Side-chain edits in a minibinder against a YopX family protein

The target was a YopX family protein from Eubacteriales.

Target sequence: MREILFKAKRKNWRDLPKEEWWVEGSYHHQTDYYGESCDKHYIIDGTETDMEGYGEHYEIDLETLCQYTGLKDKNGNRIWENDIISINTYDYMEPSEDFFGKVVYCEAWACWCIQQPDNEKPIPLCECEGSYQTDRFVEGSTFDNPELFEGE

Starting binder sequence: SLPKLIKEGAQTPKGKKLLLKLKIKLRGFMPHELVDKLFNGDDDDVTDEEKKIMKEGLKEVFRFIKEKDKKLYDKLKKNVPKLHDAVVNQ

In silico complex, binder last:
């Protein structure tokens, strides 16, 4: 079964130690609180519990919300939306093409794509595969490593 | 050493981006774990045999880039000259 996960930076993450910035789990958009309207965005971390035994709720910076692609890189790291990745492909046991860019969801094709820095059309990840082997590597993210994706 | 030269080249934004392009190409010429050690590790963790593999892989990838992507080769030579010279001029 495909994992359905999100990550985001916690609200006011700049006031937190770097190791506490990102949280992972289920995304929850709360629009009601005891009968009153609200507009709160959370990640619920089911691996931790609050004092009442429910999953830990973290209010988030919505601009940083990223969906998990369902893919892991060669080192076992999850590949998330807006990650900056590289891809090495191999055909007939030999190196073939490589790709570099950020992971985006392409609504026109309903698939995950790599968007290269030169503003070319995104390429579906299924079109970035070698016949023998495909190795993907997380190099950073556009949130933490914008210099890797931006132009000169 | 090669890891130190890479660290020095990565001090500028342009050098960092060019070295990332080099890193990606280098994965076709040596084991991925060794590429990671070269780019992220300290000299202390590198054996003499690993140093030999790293140097030969870098020679091969610079030759490949010179032949297949002269623009990238010239940018690497200009922006990380110490690394280029340590690898190519041997």
């Amino acid at each position: 079964m495909r994992e359905i996960l999100f990550k985001a930076k916690r609200k006011n993450w700049r006031d937190l130690p770097k190791e506490e910035w990102w949280v992972e789990g289920s995304y929850h958009h709360q629009t009601d609180y005891y009968g009153e309207s609200c507009d709160k965005h959370y990640i619920i971390d089911g691996t931790e519990t609050d004092m009442e035994g429910y999953g830990e709720h973290y209010e988030i910076d919505l601009e940083t919300l990223c969906q998990y692609t369902g893919l892991k890189d060669k080192n076992g790291n999850r590949i998330w939306e807006n990650d900056i990745i590289s891809i090495n492909t191999y055909d007939y046991m030999e190196p073939s093409e490589d790709f570099f860019g950020k992971v985006v969801y392409c609504e026109a094709w309903a698939c995950w794509c790599i968007q290269q820095p030169d503003n070319e059309k995104p390429i579906p990840l299924c079109e970035c595969e070698g016949s023998y082997q495909t190795d993907r590597f997380v190099e950073g993210s556009t949130f933490d490593n914008p210099e890797l994706f931006e132009g000169e | 050493s090669l890891p130190k030269l890479i660290k020095e080249g990565a001090q500028t934004p342009k050098g960092k981006k060019l070295l990332l392009k080099l890193k990606i190409k280098l994965r076709g010429f040596m084991p991925h774990e060794l590429v990671d050690k070269l780019f992220n590790g300290d000299d202390d963790d590198v054996t003499d045999e690993e140093k030999k593999i790293m140097k030969e892989g870098l020679k091969e990838v610079f030759r490949f880039i010179k032949e297949k992507d002269k623009k990238l080769y010239d940018k690497l030579k200009k922006n990380v000259p110490k690394l280029h010279d340590a690898v190519v001029n041997q």

All structures and outcomes here were computed, so they describe the quality of a predicted interface and have not been checked by experiment.

With p.Lys25Asn, in binder helix 2, predicted affinity was far lower than for the starting design. Lys25 had rested against target Asp98 and formed a salt bridge with it, whereas the shorter, neutral asparagine made no lasting contact. Nearby, binder Ile24 lost its backbone hydrogen bond to target Asn88 and its contact with Asp98, and binder Arg27 came away from Asn88. The lysine probably helped seat this whole stretch of helix.

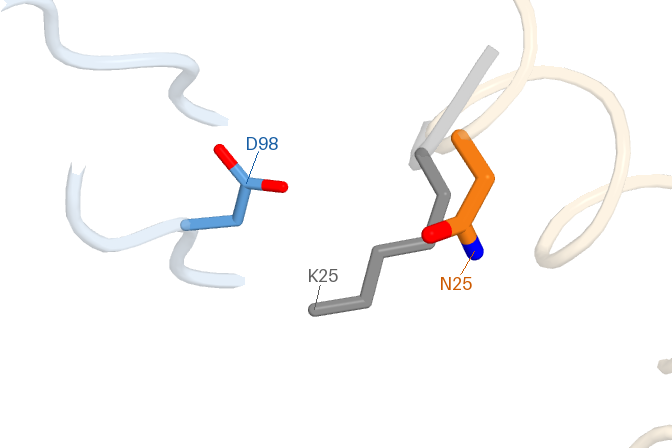
The p.Lys25Asn edit beside target Asp98, with the old side chain in gray, the new one in orange and the target in blue. In every panel, a dashed line is a polar contact in that particular model; some don't hold up in repeat predictions, and the text doesn't count them.

The p.Ile24Leu mutant came out far behind the parent sequence (the best design so far) in the prediction. Ile24 had nestled against target Ser86, Asp98 and Phe100, but with leucine the binder could not be placed reliably. The two residues are equal in size and both hydrophobic, which suggests that the site is sensitive to where the side chain branches.

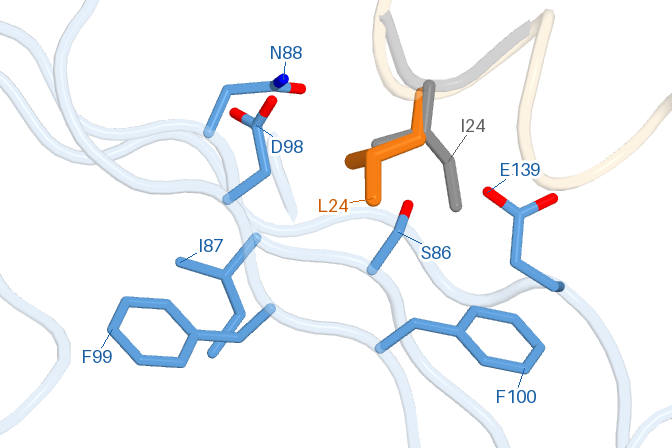
The p.Ile24Leu edit among target residues including Ser86, Asn88, Asp98 and Phe100.

After p.Arg27His, the binder was much less likely to bind, by the model. Arg27 had formed a salt bridge with target Glu139, a hydrogen bond to Ser86 and a backbone hydrogen bond to Tyr90, while lying against Asn88 and Phe137. No dependable binding arrangement emerged with histidine, which is shorter and mostly uncharged and presumably could not stand in at Glu139.

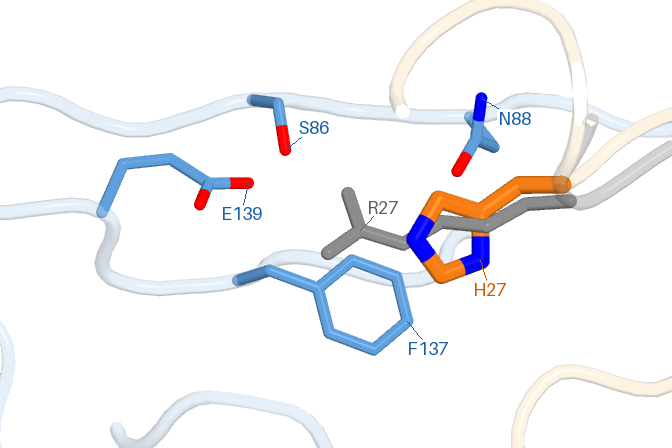
The p.Arg27His edit with target Ser86, Asn88, Phe137 and Glu139.

The edit p.Arg27Ala made the modelled interaction far weaker. A methyl group offers nothing to replace arginine's bonds to target Ser86 and Glu139, and the binder's position became uncertain.

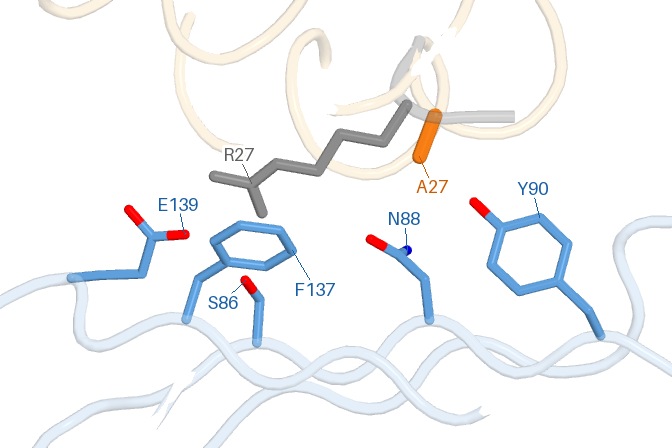
The p.Arg27Ala edit with target Ser86, Asn88, Tyr90, Phe137 and Glu139.

For p.Arg27Ile, predicted affinity was much lower, and again no convincing complex formed. Isoleucine might in principle have covered part of target Phe137, but hydrophobic bulk was apparently no substitute for a long side chain with a charged, hydrogen-bonding tip.

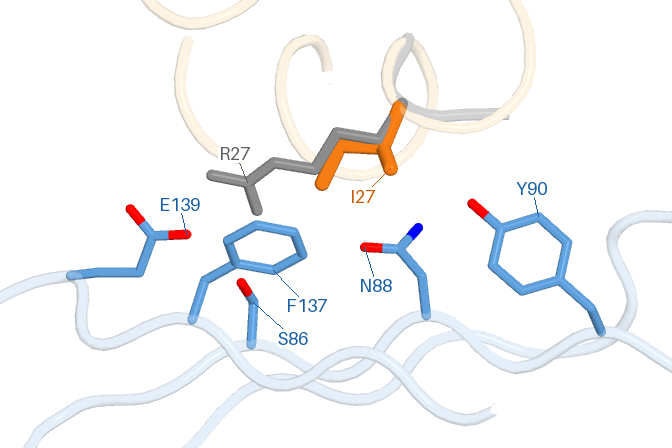
The p.Arg27Ile mutant laid onto the parent sequence's pose, near target Ser86, Phe137 and Glu139.

The p.Ile24Arg mutant came out behind in the prediction. Arginine still lay against target Ser86 and Phe100, perhaps through its aliphatic stem, but gave up the Asp98 contact and the backbone hydrogen bond to Asn88. Binder Lys25 also lost its hold on target Asp98, and binder Arg27 its hydrogen bond to target Ser86. A new hydrogen bond from binder Asp36 to target Asn75 did not seem to make up for this disturbance.

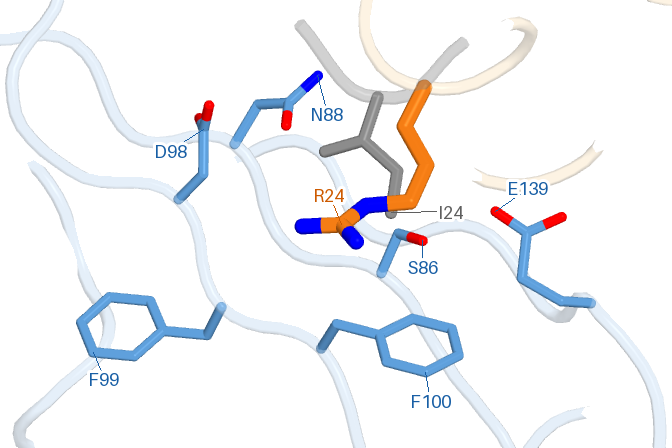
The p.Ile24Arg edit near target Ser86, Asn88, Asp98 and Phe100.

With p.Leu20Glu, the modelled interaction got much weaker. Leu20 had sat against target Phe100 and Glu139, and the mutant had no trustworthy placement. A likely reason is that glutamate removed hydrophobic cover from the aromatic ring while bringing a negative charge up to an acidic residue.

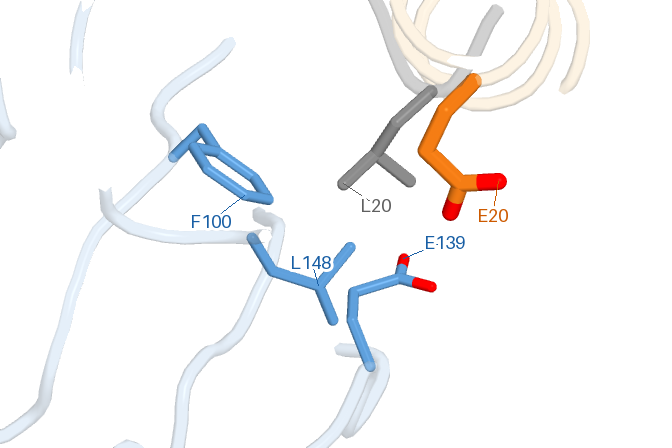
The p.Leu20Glu edit with target Phe100, Glu139 and Leu148.

In binder helix 3, p.His32Glu lowered predicted affinity. Glutamate kept the histidine's contacts with target Lys74 and Phe137 and even added a salt bridge to Lys74, so the contacts do not explain the loss. In general, a new ion pair need not repay the cost of drawing its charges out of water.

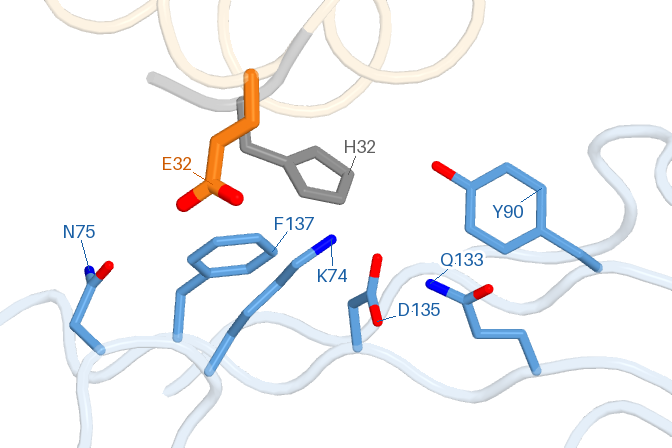
The p.His32Glu edit near target Lys74, Asn75, Asp135 and Phe137.

The p.Asp36Glu mutant was about as likely to bind as the parent sequence, by the model. Asp36 had only grazed target Asn75, and the longer glutamate found no regular partner, as one might expect at the rim of an interface. The edit was not kept.

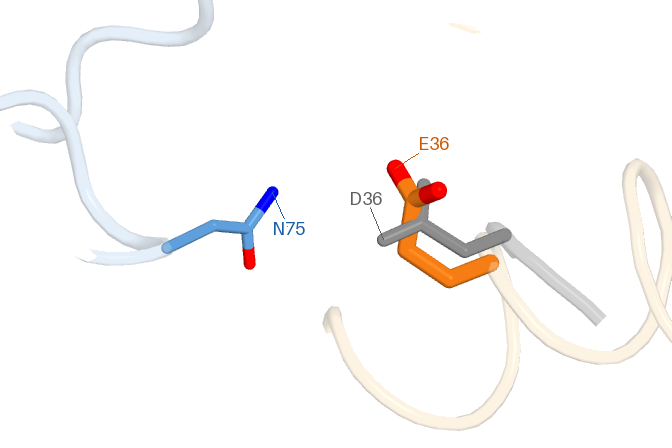
The p.Asp36Glu edit beside target Asn75.

Back in helix 2, p.Lys14Tyr left predicted affinity essentially unchanged. Lysine and tyrosine each just brushed target Glu152, probably too lightly for their different chemistry to matter. The binder kept Lys14.

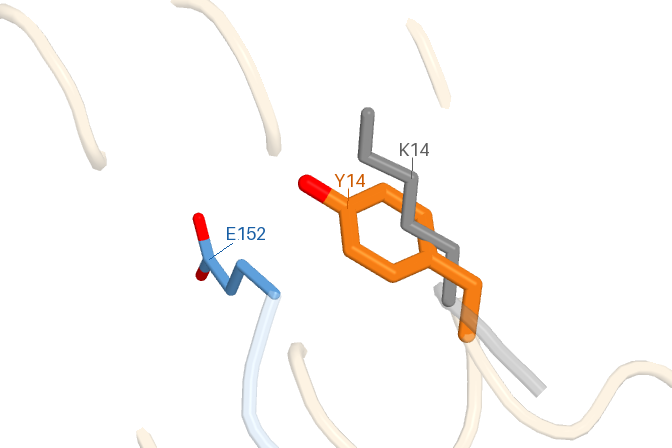
The p.Lys14Tyr edit beside target Glu152.

The edit p.Arg27Lys put the binder far behind in the prediction. Although the positive charge remained, arginine's network around target Ser86, Phe137 and Glu139 gave way to an ill-defined complex. Together with the histidine, alanine and isoleucine results, this points to a need for the flat guanidinium group, which can donate hydrogen bonds in several directions at once.

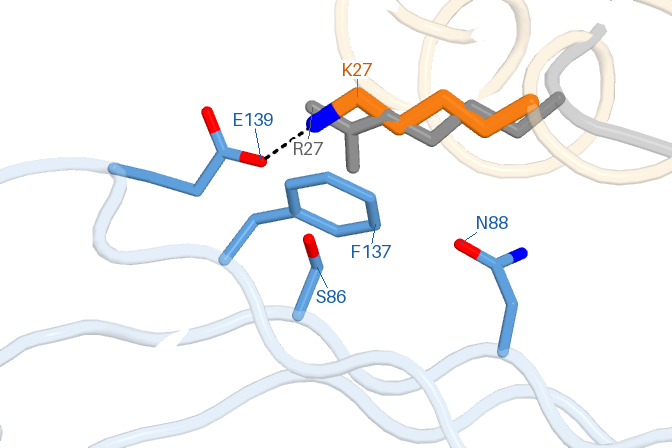
The p.Arg27Lys edit with target Ser86, Asn88, Phe137 and Glu139.

By the model, p.Ile24Ala made binding much less likely. The binder no longer docked in a reliable way, plausibly because alanine is too small to fill the space against target Ser86, Asp98 and Phe100. With a smaller residue, an isomer and a longer charged residue all faring worse, isoleucine's particular shape appeared to matter.

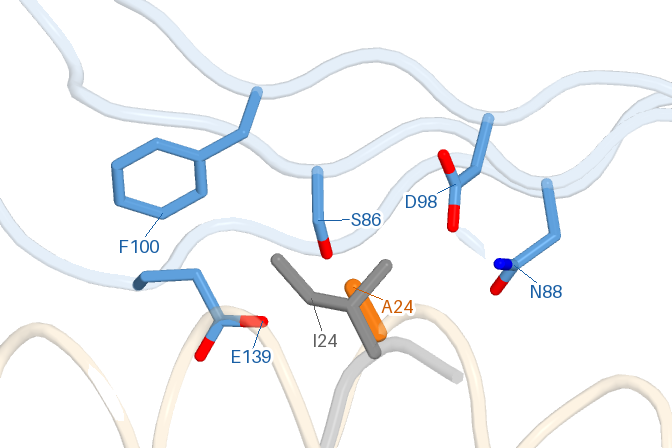
The p.Ile24Ala edit near target Ser86, Asn88, Asp98 and Phe100.

With p.Lys17Arg, predicted affinity was higher. Lys17 had hydrogen-bonded to the backbone of target Glu150 and Gly151. Arginine kept the bond to Glu150, settled against Glu147, Leu148 and Glu152, and formed a salt bridge with Glu152. Its broader charged head probably engaged the target's acidic C-terminal stretch more fully. This mutant replaced the starting design as the parent sequence.

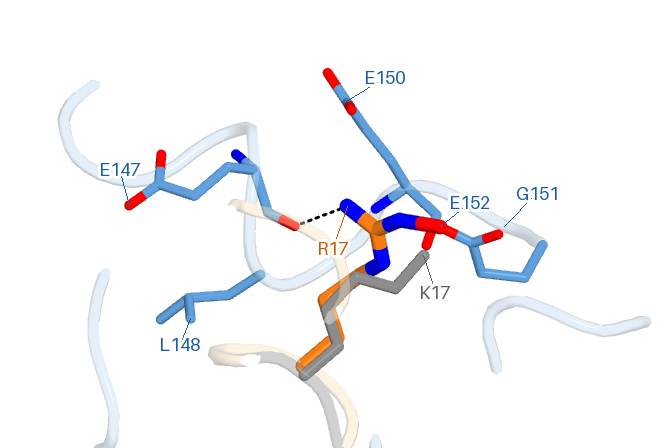
The p.Lys17Arg edit with target Glu147, Leu148, Glu150, Gly151 and Glu152.

Adding p.Gly28Phe to that parent sequence made the modelled interaction far stronger. Glycine, having no side chain, had scarcely reached target Tyr90 and Pro95. Phenylalanine pressed against both, and against Asn88, Glu97 and Asp98, although binder Arg27 gave up its contact with target Asn88. The ring likely covered surface that had been left unused, with tyrosine and proline making good partners for an aromatic group. Replacing glycine may also have steadied the helix. The parent sequence now carried p.Lys17Arg/p.Gly28Phe.

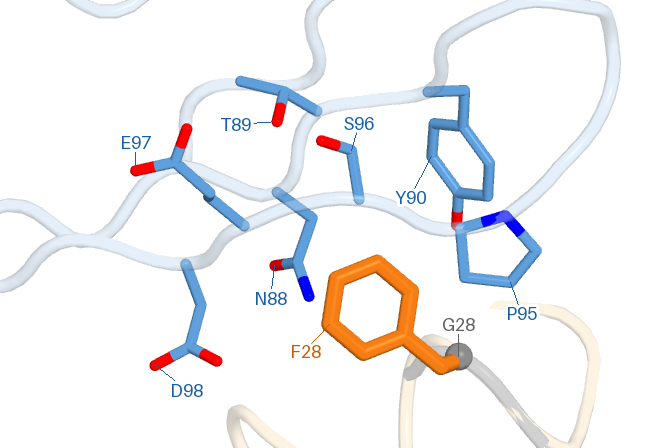
The p.Gly28Phe edit near target Asn88, Tyr90, Pro95, Glu97 and Asp98.

Tried on this background, p.Leu20Glu came out far behind in the prediction. Leucine's packing against target Phe100 and Glu139 was replaced by a negative charge close to Glu139, supporting the idea of repulsion. Binder Lys16 also stopped lying against target Glu147 and Leu148, and binder Arg17 lost a hydrogen bond that it made to the Glu147 backbone in this parent sequence. Even with Arg17 and Phe28 present, the binder did not tolerate an acid here.

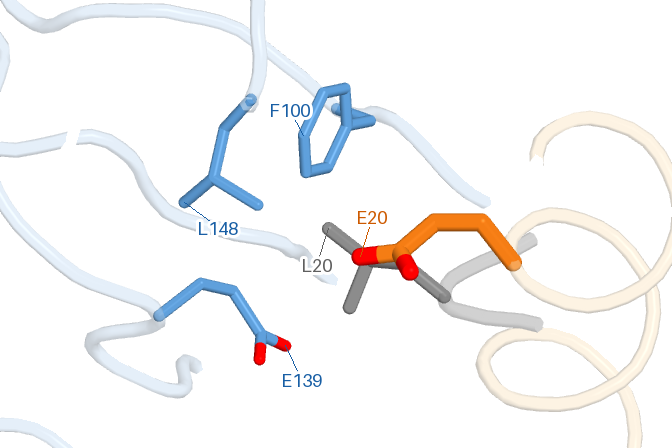
The p.Leu20Glu edit beside target Phe100, Glu139 and Leu148.

The best design overall was p.Lys17Arg/p.Gly28Phe, with a confidently modelled interface and far higher predicted affinity than the starting binder.

Final binder sequence: SLPKLIKEGAQTPKGKRLLLKLKIKLRFFMPHELVDKLFNGDDDDVTDEEKKIMKEGLKEVFRFIKEKDKKLYDKLKKNVPKLHDAVVNQ

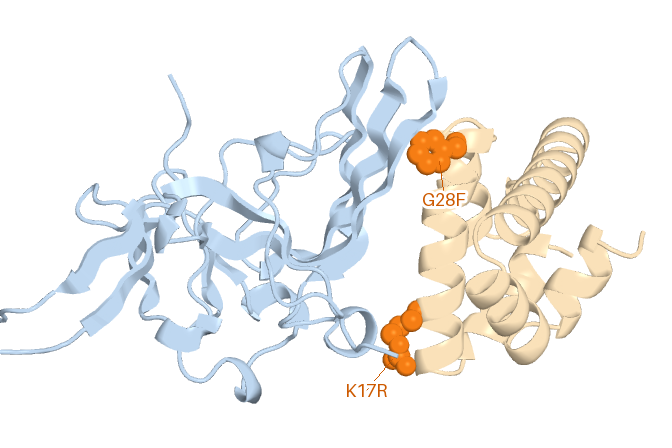
The whole final complex, with the target in pale blue, the binder in pale orange and the p.Lys17Arg/p.Gly28Phe side chains as orange spheres.

For this target, the predictions favored a binder whose helix 2 set hydrophobic side chains against the target's strands and surrounded them with positive charges. The preferred packing came from binder Leu20 and the beta-branched Ile24 over target Phe100, and from a large ring at position 28 against target Tyr90 and Pro95, though only phenylalanine was tried there. Among the charges, they favored arginine specifically at 27 for target Ser86 and Glu139, lysine at 25 for target Asp98, and arginine over lysine at 17 for the acidic C-terminal stretch, where its salt bridge in the final complex was with Glu150. Binder Lys16, Lys23 and Lys75 paired with target Glu147, Glu139 and Glu152 respectively, but were never edited.

In helix 3, histidine was preferred to glutamate at binder position 32, while the edits at the peripheral positions 14 and 36 made little difference. The predictions argued against placing an acid at position 20, giving up the lysine at 25, or assuming that isoleucine to leucine at 24 and arginine to lysine at 27 are safe swaps.